The target was a MarR family transcriptional regulator from Bacillota.

Target sequence: MGTQDSLIEVIEKLSAMMGEFEDRALNSDELADLTVKQLHYLDVIKKYKKPTFTDLAEEMGVTKPTVTLAVNKLINQGYVKKVQSAEDRRVYHLLLTEMGERVVDVHDKAHRDFARQFMKCLNDEELNQLVTIFKKVVKCE

Starting minibinder sequence: DEEEERRERRREINRAKRRIVSLFYLIYYIVEEVEGEDSTEDLQRFIERFINEIDPDDDADDDADVDELEEELESLEESQAELFVDFLLFLARQ

Here is the predicted structure of the unmutated complex.
Amino acid sequence: MGTQDSLIEVIEKLSAMMGEFEDRALNSDELADLTVKQLHYLDVIKKYKKPTFTDLAEEMGVTKPTVTLAVNKLINQGYVKKVQSAEDRRVYHLLLTEMGERVVDVHDKAHRDFARQFMKCLNDEELNQLVTIFKKVVKCE
Amino acid sequence: DEEEERRERRREINRAKRRIVSLFYLIYYIVEEVEGEDSTEDLQRFIERFINEIDPDDDADDDADVDELEEELESLEESQAELFVDFLLFLARQ
């Protein structure tokens, strides 16, 4: 039972704690039917403020037919709406509905709140060591 | 019935995948807090690539039966900490 086994136990505990934080924050079944990919589409739509289908396809790194299918599913589920451009009626802009905005905001807040609680348990030196390790990990592949 | 059981398993799979991705967002927000938003671009790309890998657009779960969904759920639950640890150990050995 080496260092890797101890890390696995800690990671499993952290994962469970984050899941509880997320479940309490959302307090609904709305996220239960959303995939992580769907949540990512919603995040990108919010970030780029009224993207077109072409904009979204570029940002997601997928084909336009793929984006069209994914977005239409989100529209049918009530998270996204499309608005025809006043300047070019062949162009649609994508916006989050009130429900889509709520889901993104609550999910983001849950992650930020948990991170804040986690950081309260560490001093500045420990935090800097973690960040150095994480950045090394991200750059390797 | 069968359709209800499939939907419940999909919900559990969605939750399991969210928990794994949430571990990476923990890293993201710590880096953002300590070093600022400009230092998180590589982390964001890593998370996006990982999401594409574990949850592709092809809707394979729509056709899966209950046993296939249960197997996927068990695999996700067993691997989440190991996937994270293996990634850290792999990169630390570089």

All structures and binding effects described here were computed, and none has been tested by experiment.

## Design 1: Y29D

Tyr29, in the binder's first helix, hydrogen-bonded to the target's Asp108 and lay against its His111 and Arg112. I'd call Y29D neutral for predicted binding, so the starting design remained the incumbent, the best so far.

Asp29 touched the target's Arg112 and Ala115, giving up the other two partners. A negative charge near an arginine may have offset the loss, or the ring may simply have contributed little.

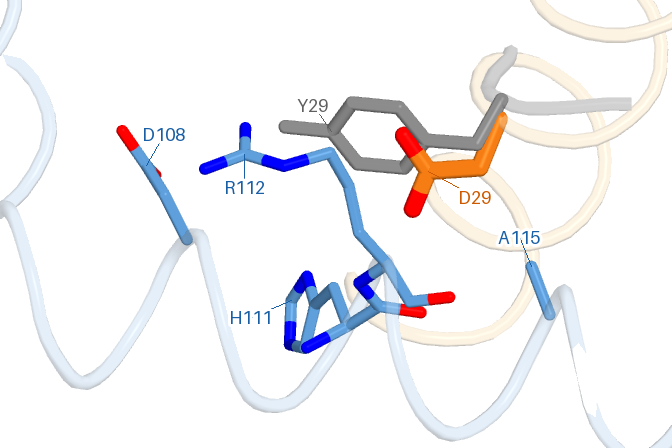
Y29D beside target Asp108, His111, Arg112 and Ala115, with the old side chain gray, the new one orange and target residues blue. In every panel, a dashed line is a polar contact in that particular model; the text goes by what most predictions agree on, which may be fewer bonds.

## Design 2: N14R, I30L, F87I

In the binder's first helix, Asn14 hydrogen-bonded to the backbone of target Ala32 and touched Thr35, while Ile30 sat against target Phe118, Met119 and Phe134. Phe87, in the third helix, met target Val137. The predicted interaction suffered with these substitutions, and they were dropped.

Arg14 kept the asparagine's contacts, but Leu30 lost target Phe134, as did its binder neighbor Val31, and Ile87 had no lasting partner. Thinner hydrophobic packing is a plausible cause, though no single substitution can be blamed.

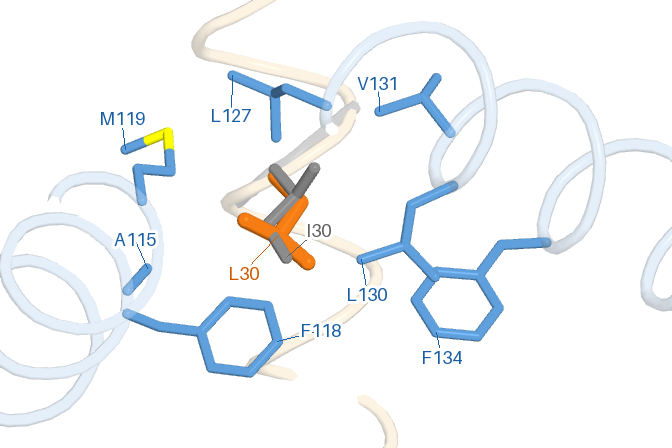
I30L among target Ala115, Phe118, Met119, Leu127, Leu130, Val131 and Phe134.

## Design 3: E82R, L88I, F90I

These substitutions all fell in the binder's third helix, where Glu82 grazed target Ile8, Leu88 rested on target Val137, and Phe90 made no consistent contact. Against the target, this form was predicted to perform on a par with the incumbent, which stayed.

Arg82 settled against Ile8, Ile88 only brushed Val137, and Ile90 remained unengaged. A small gain and a small loss may have canceled.

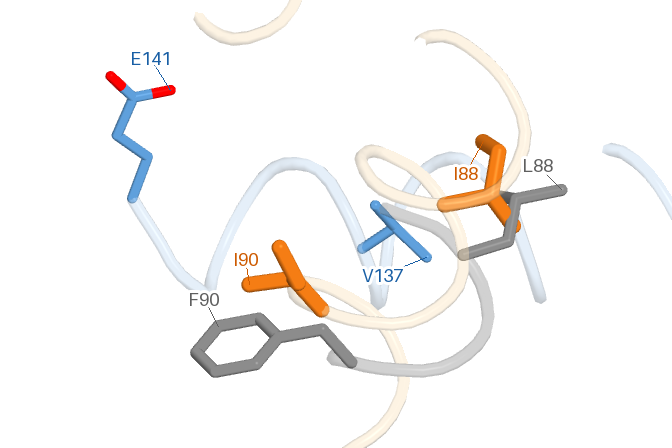
L88I and F90I near target Val137 and Glu141.

## Design 4: N52F

Asn52, in the binder's second helix, hydrogen-bonded to target Lys37. I'd call N52F neutral in the predictions, and it was not kept.

Phe52 lay against the target's Lys37, His40, Met60 and Val62. The ring's wider nonpolar contact may only have repaid the lost hydrogen bond. Touching more residues does not necessarily improve a design.

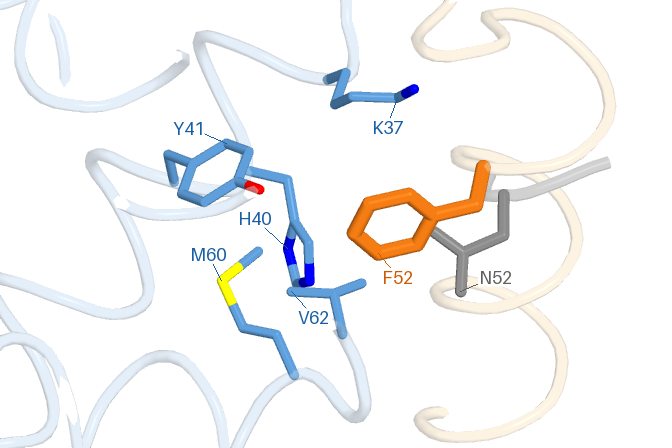
N52F with target Lys37, His40, Tyr41, Met60 and Val62.

## Design 5: R18M, D55N, L91I

Arg18, in the binder's first helix, formed a salt bridge with target Glu22, hydrogen-bonded to the Leu31 backbone, and touched Leu31, Val36 and Leu39. The binder's loop residue Asp55 hydrogen-bonded to target Thr35 and the backbone of Val36 and Lys37. Leu91, in the third helix, met target Val137 and Cys140. The modeled interaction suffered, and the incumbent stood.

Met18 retained nonpolar contact but neither polar link, Asn55 held only target Lys37, and Ile91 shifted to target Lys136. The lost polar network seems the likeliest cause: methionine cannot form a salt bridge, and an amide is a weaker partner for backbone NH groups than a carboxylate. The individual effects were not separated.

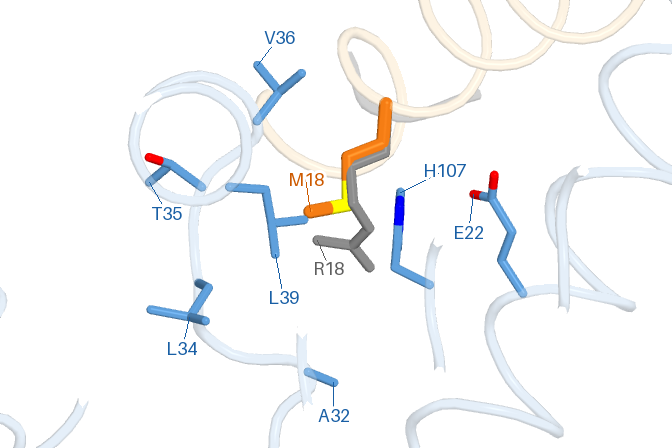
R18M with target Glu22, Ala32, Leu34, Thr35, Val36, Leu39 and His107.

## Design 6: A81E

Ala81, in the binder's third helix, sat against target Ile11 and Glu12. The A81E form was predicted to bind about as well as the incumbent and did not replace it.

Glu81 touched target Ile8 and Glu12, bringing two negative charges close together. Perhaps the flexible side chain limited the repulsion, or a new salt bridge between binder Arg15 and target Asp23 compensated.

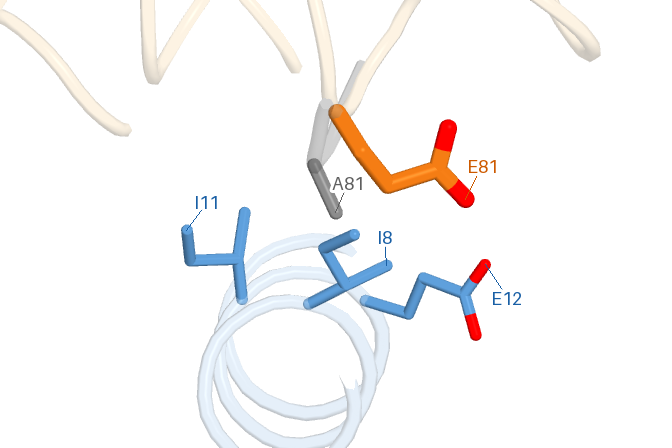
A81E beside target Ile8, Ile11 and Glu12.

## Design 7: E5R, V85F, L89R

Glu5, in the binder's first helix, had no regular target partner. In the third helix, Val85 touched target Gln4, Leu7, Ile8 and Ile11, and Leu89 touched Gln4. I'd call this combination a winner for predicted binding, and it became the incumbent, carrying all three substitutions forward.

Arg5 still made no lasting contact, Phe85 lay against target Leu7 and Ile11, and Arg89 now reached target Val138. Elsewhere, binder Tyr29 and Val34 gained target Ala115 and Asn128, while a salt bridge from binder Glu32 to target Arg112 disappeared. An aromatic ring suits an aliphatic patch, and the third helix may have seated better, but the credit belongs to the set.

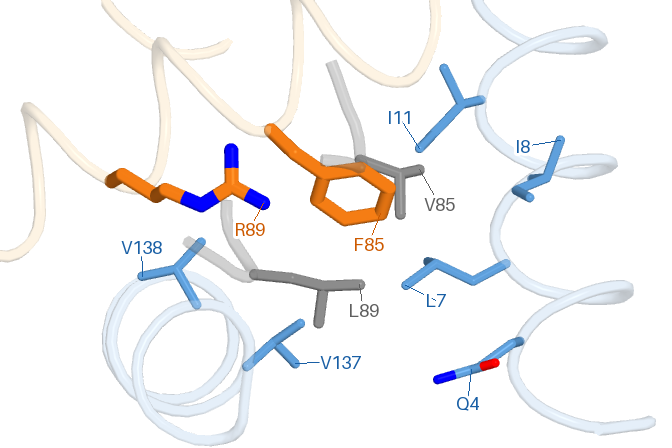
V85F and L89R with target Gln4, Leu7, Ile8, Ile11, Val137 and Val138.

## Design 8: E35D

Glu35, at the end of the binder's first helix, formed a salt bridge with target Lys135. The computed interaction suffered with E35D, so glutamate stayed.

Asp35 scarcely reached the lysine, and binder Leu91 lost contact with it too. Aspartate has the same charge but is one methylene shorter, which suggests that this salt bridge depended on reach.

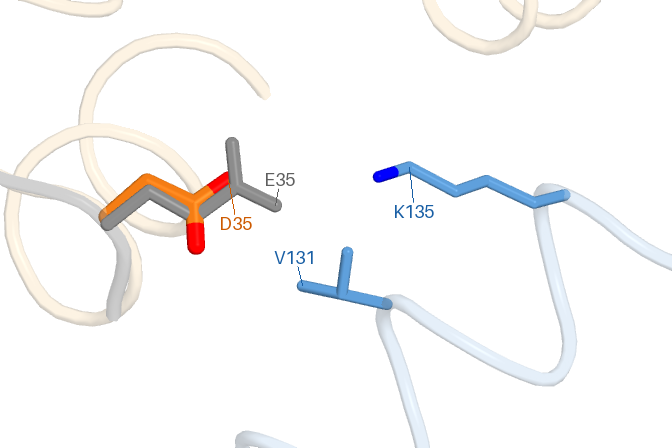
E35D near target Val131 and Lys135.

## Design 9: I54Y

Ile54, in the binder's second helix, made only glancing contact with target Val36. The I54Y form was predicted to bind less well than the incumbent and was discarded.

Tyr54 found no stable partner, and binder Asp55 stopped resting against Val36. The bulky ring may have disturbed the adjoining loop. The isoleucine's own contact is a poor explanation, since it had also vanished in several neutral designs.

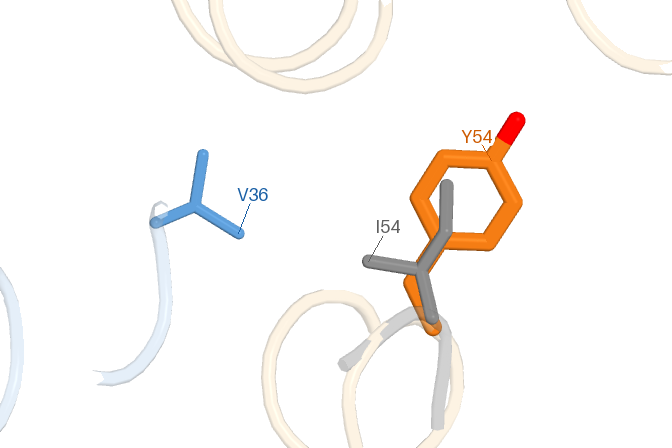
I54Y near target Val36.

## Design 10: D57A, Q80L, F85R

The binder's loop residue Asp57 formed a salt bridge with target Lys37, hydrogen-bonded to Tyr41 and touched Thr66. In the third helix, Gln80 hydrogen-bonded to target Ser15, and Phe85 covered target Leu7 and Ile11. I'd call this trio a loser for predicted binding, and none was kept.

Ala57 only skimmed Lys37, while Leu80 and Arg85 had no persistent contacts. Each substitution removed chemistry that matched its site: a charge partner, a hydrogen-bonding group and a hydrophobic ring. Any of them could have driven the decline.

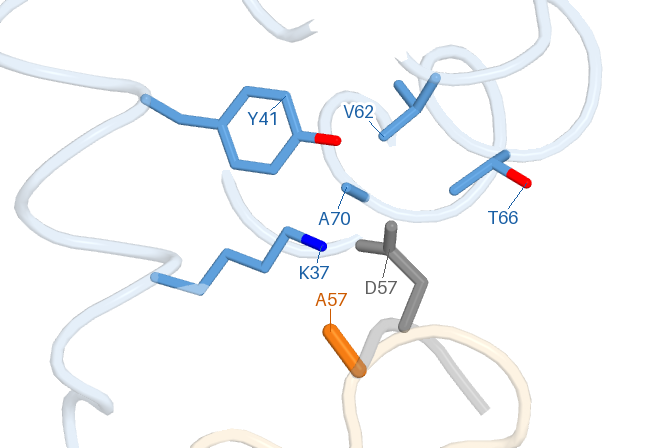
D57A with target Lys37, Tyr41, Val62, Thr66 and Ala70.

## Design 11: E33Y

Glu33, late in the binder's first helix, leaned on target Met119. The predicted interaction was essentially unaffected by E33Y, and the incumbent remained.

Tyr33 kept Met119, added target Asp124 and Leu127, and hydrogen-bonded to Asp124. These additions do not explain the flat outcome, although hydrogen bonds exposed to water often bring little net gain.

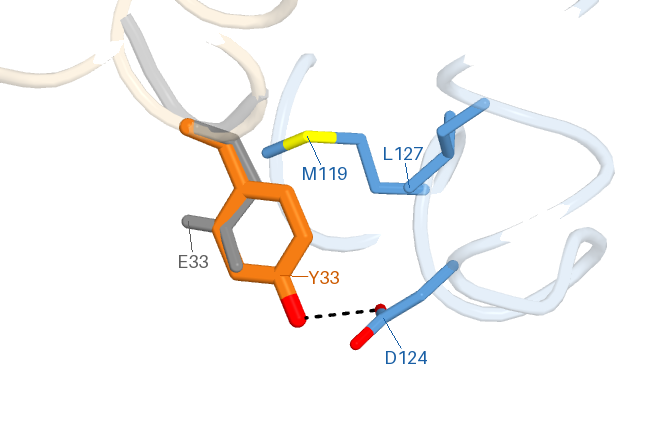
E33Y beside target Met119, Asp124 and Leu127.

## Design 12: Y29D

Y29D was tried again, now in an incumbent whose Tyr29 touched target His111, Arg112 and Ala115. This form was predicted to perform on a par with the incumbent, and tyrosine stayed.

Asp29 touched only target Ala115. With no Arg112 contact this time, charge compensation looks a less convincing account of design 1. More likely, the ring contributed little in either background.

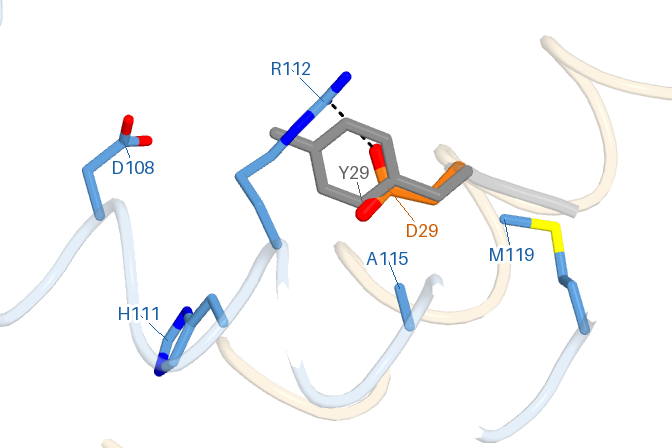
Y29D with target Asp108, His111, Arg112, Ala115 and Met119.

## Design 13: L23N

Leu23, midway along the binder's first helix, rested against target Leu14 and Ser15. I'd call L23N neutral for modeled binding, and it was not adopted.

Asn23 kept only Ser15, and binder Phe85 lost target Ile11. Replacing an interface leucine with a polar residue is often costly, so the tolerance suggests that this contact was secondary.

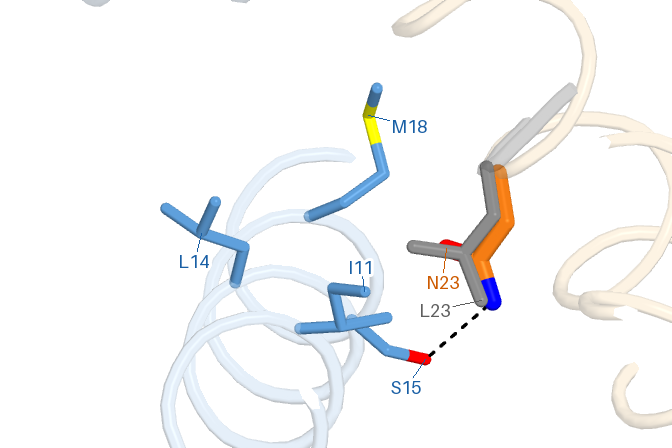
L23N near target Ile11, Leu14, Ser15 and Met18.

## Design 14: F84L

Phe84, in the binder's third helix, lay against target Ile11. The computed interaction was about the same with F84L, leaving the incumbent in place.

Leu84 still touched Ile11, although binder Phe85 no longer did. A smaller hydrophobic side chain apparently served as well as the ring.

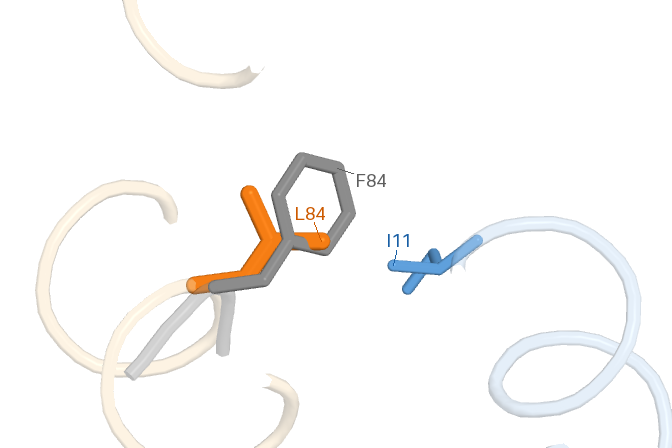
F84L beside target Ile11.

## Design 15: I27V

Ile27, in the binder's first helix, sat against target Phe134. The I27V form was predicted to perform better than the incumbent and took its place.

Val27 kept the Phe134 contact, while binder Ile30 gained target Leu130 and binder Arg15 formed a salt bridge with target Asp23. Removing one carbon may have let the helix settle more comfortably. Both new contacts had appeared separately in designs that did not improve, however, so neither explains the gain alone.

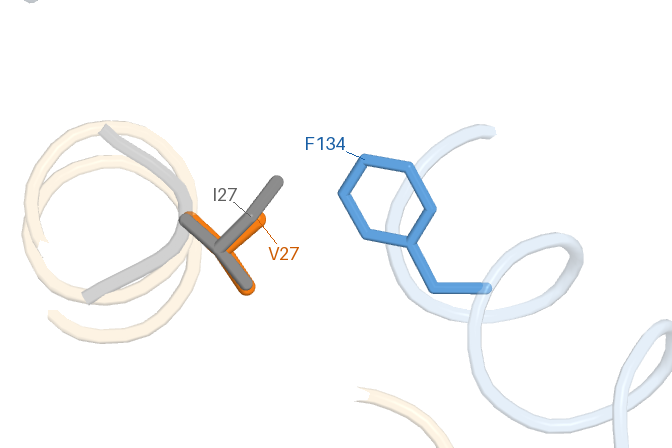
I27V beside target Phe134.

## Design 16: Q80E

Gln80, in the binder's third helix, hydrogen-bonded to target Ser15. I'd call Q80E neutral for predicted binding, so glutamine was retained.

Glu80 made a hydrogen bond to the same serine. The two side chains have similar lengths and can both accept a hydrogen bond, which probably made them interchangeable here.

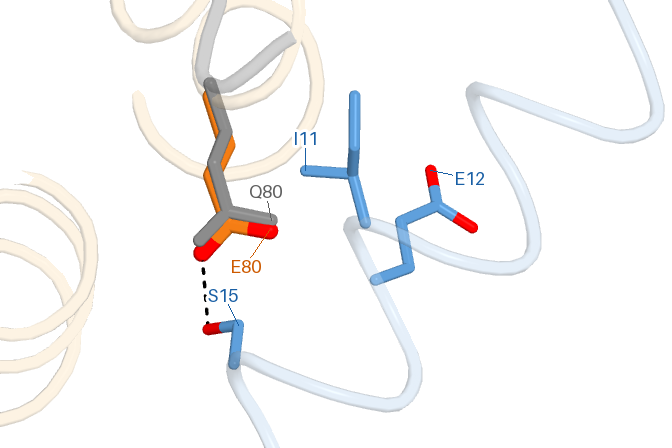
Q80E with target Ile11, Glu12 and Ser15.

## Design 17: S22V, V27Y, L88F

In the binder's first helix, Ser22 touched target Met18 and hydrogen-bonded to Glu22 and His111, while Val27 met target Phe134. Leu88, in the third helix, lay against target Phe134 and Val138. The predicted interaction suffered severely, and all three substitutions were dropped.

Val22 touched His111 but made neither hydrogen bond, Tyr27 still met Phe134, and Phe88 lost steady contact. Binder Ile30, Arg89 and Leu91 also lost partners. Two added rings may have crowded the region around Phe134, which would fit the preference for valine over isoleucine at position 27, but losing the serine hydroxyl could have mattered as much.

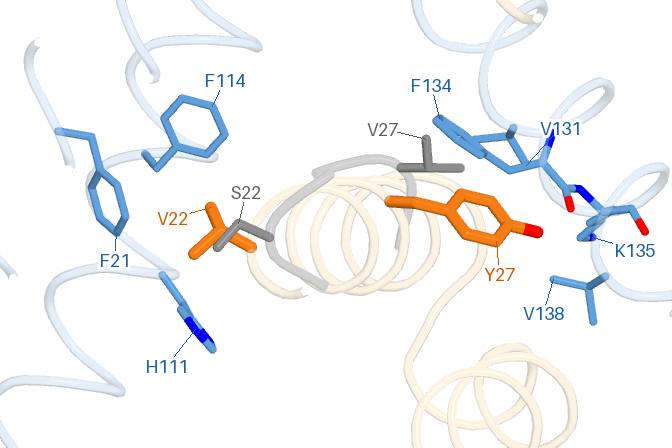
S22V and V27Y with target Phe21, His111, Phe114, Val131, Phe134, Lys135 and Val138.

## The resulting binder

The best overall was design 15, carrying E5R, I27V, V85F and L89R. It was predicted to bind better than the starting design, with a confidently modeled interface.

Final sequence: DEEERRRERRREINRAKRRIVSLFYLVYYIVEEVEGEDSTEDLQRFIERFINEIDPDDDADDDADVDELEEELESLEESQAELFFDFLRFLARQ

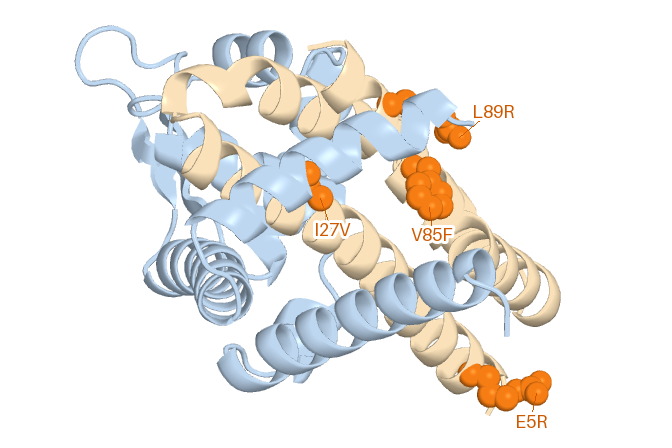
The final complex, with the target pale blue, the binder pale orange and side chains that differ from the start as orange spheres.

The predictions favor a first helix that presents aliphatic side chains at binder positions 26, 27, 30, 31 and 34 to the target's hydrophobic surface, including Met18, Phe118, Met119, Val131 and Phe134. The clearest preference there was valine over isoleucine at 27. In the third helix, they favor hydrophobic residues at 84, 85 and 88, with Phe85 and Arg89 supported only as part of a combination.

Among polar contacts, the predictions favor a full-length glutamate at binder position 35 to reach target Lys135. On evidence from combined substitutions, they also favor keeping binder Arg18 for target Glu22, Ser22 for target Glu22 and His111, Asp55 for the target backbone at Val36 and Lys37, and a hydrogen-bonding residue at 80 for target Ser15.

Binder positions 23, 29, 33, 52 and 81 tolerated different chemistry without predicted gain. The models argue against shortening Glu35 or placing tyrosine at 54 and, more tentatively, against stripping the polar anchors, putting arginine at 85 or adding large rings near target Phe134.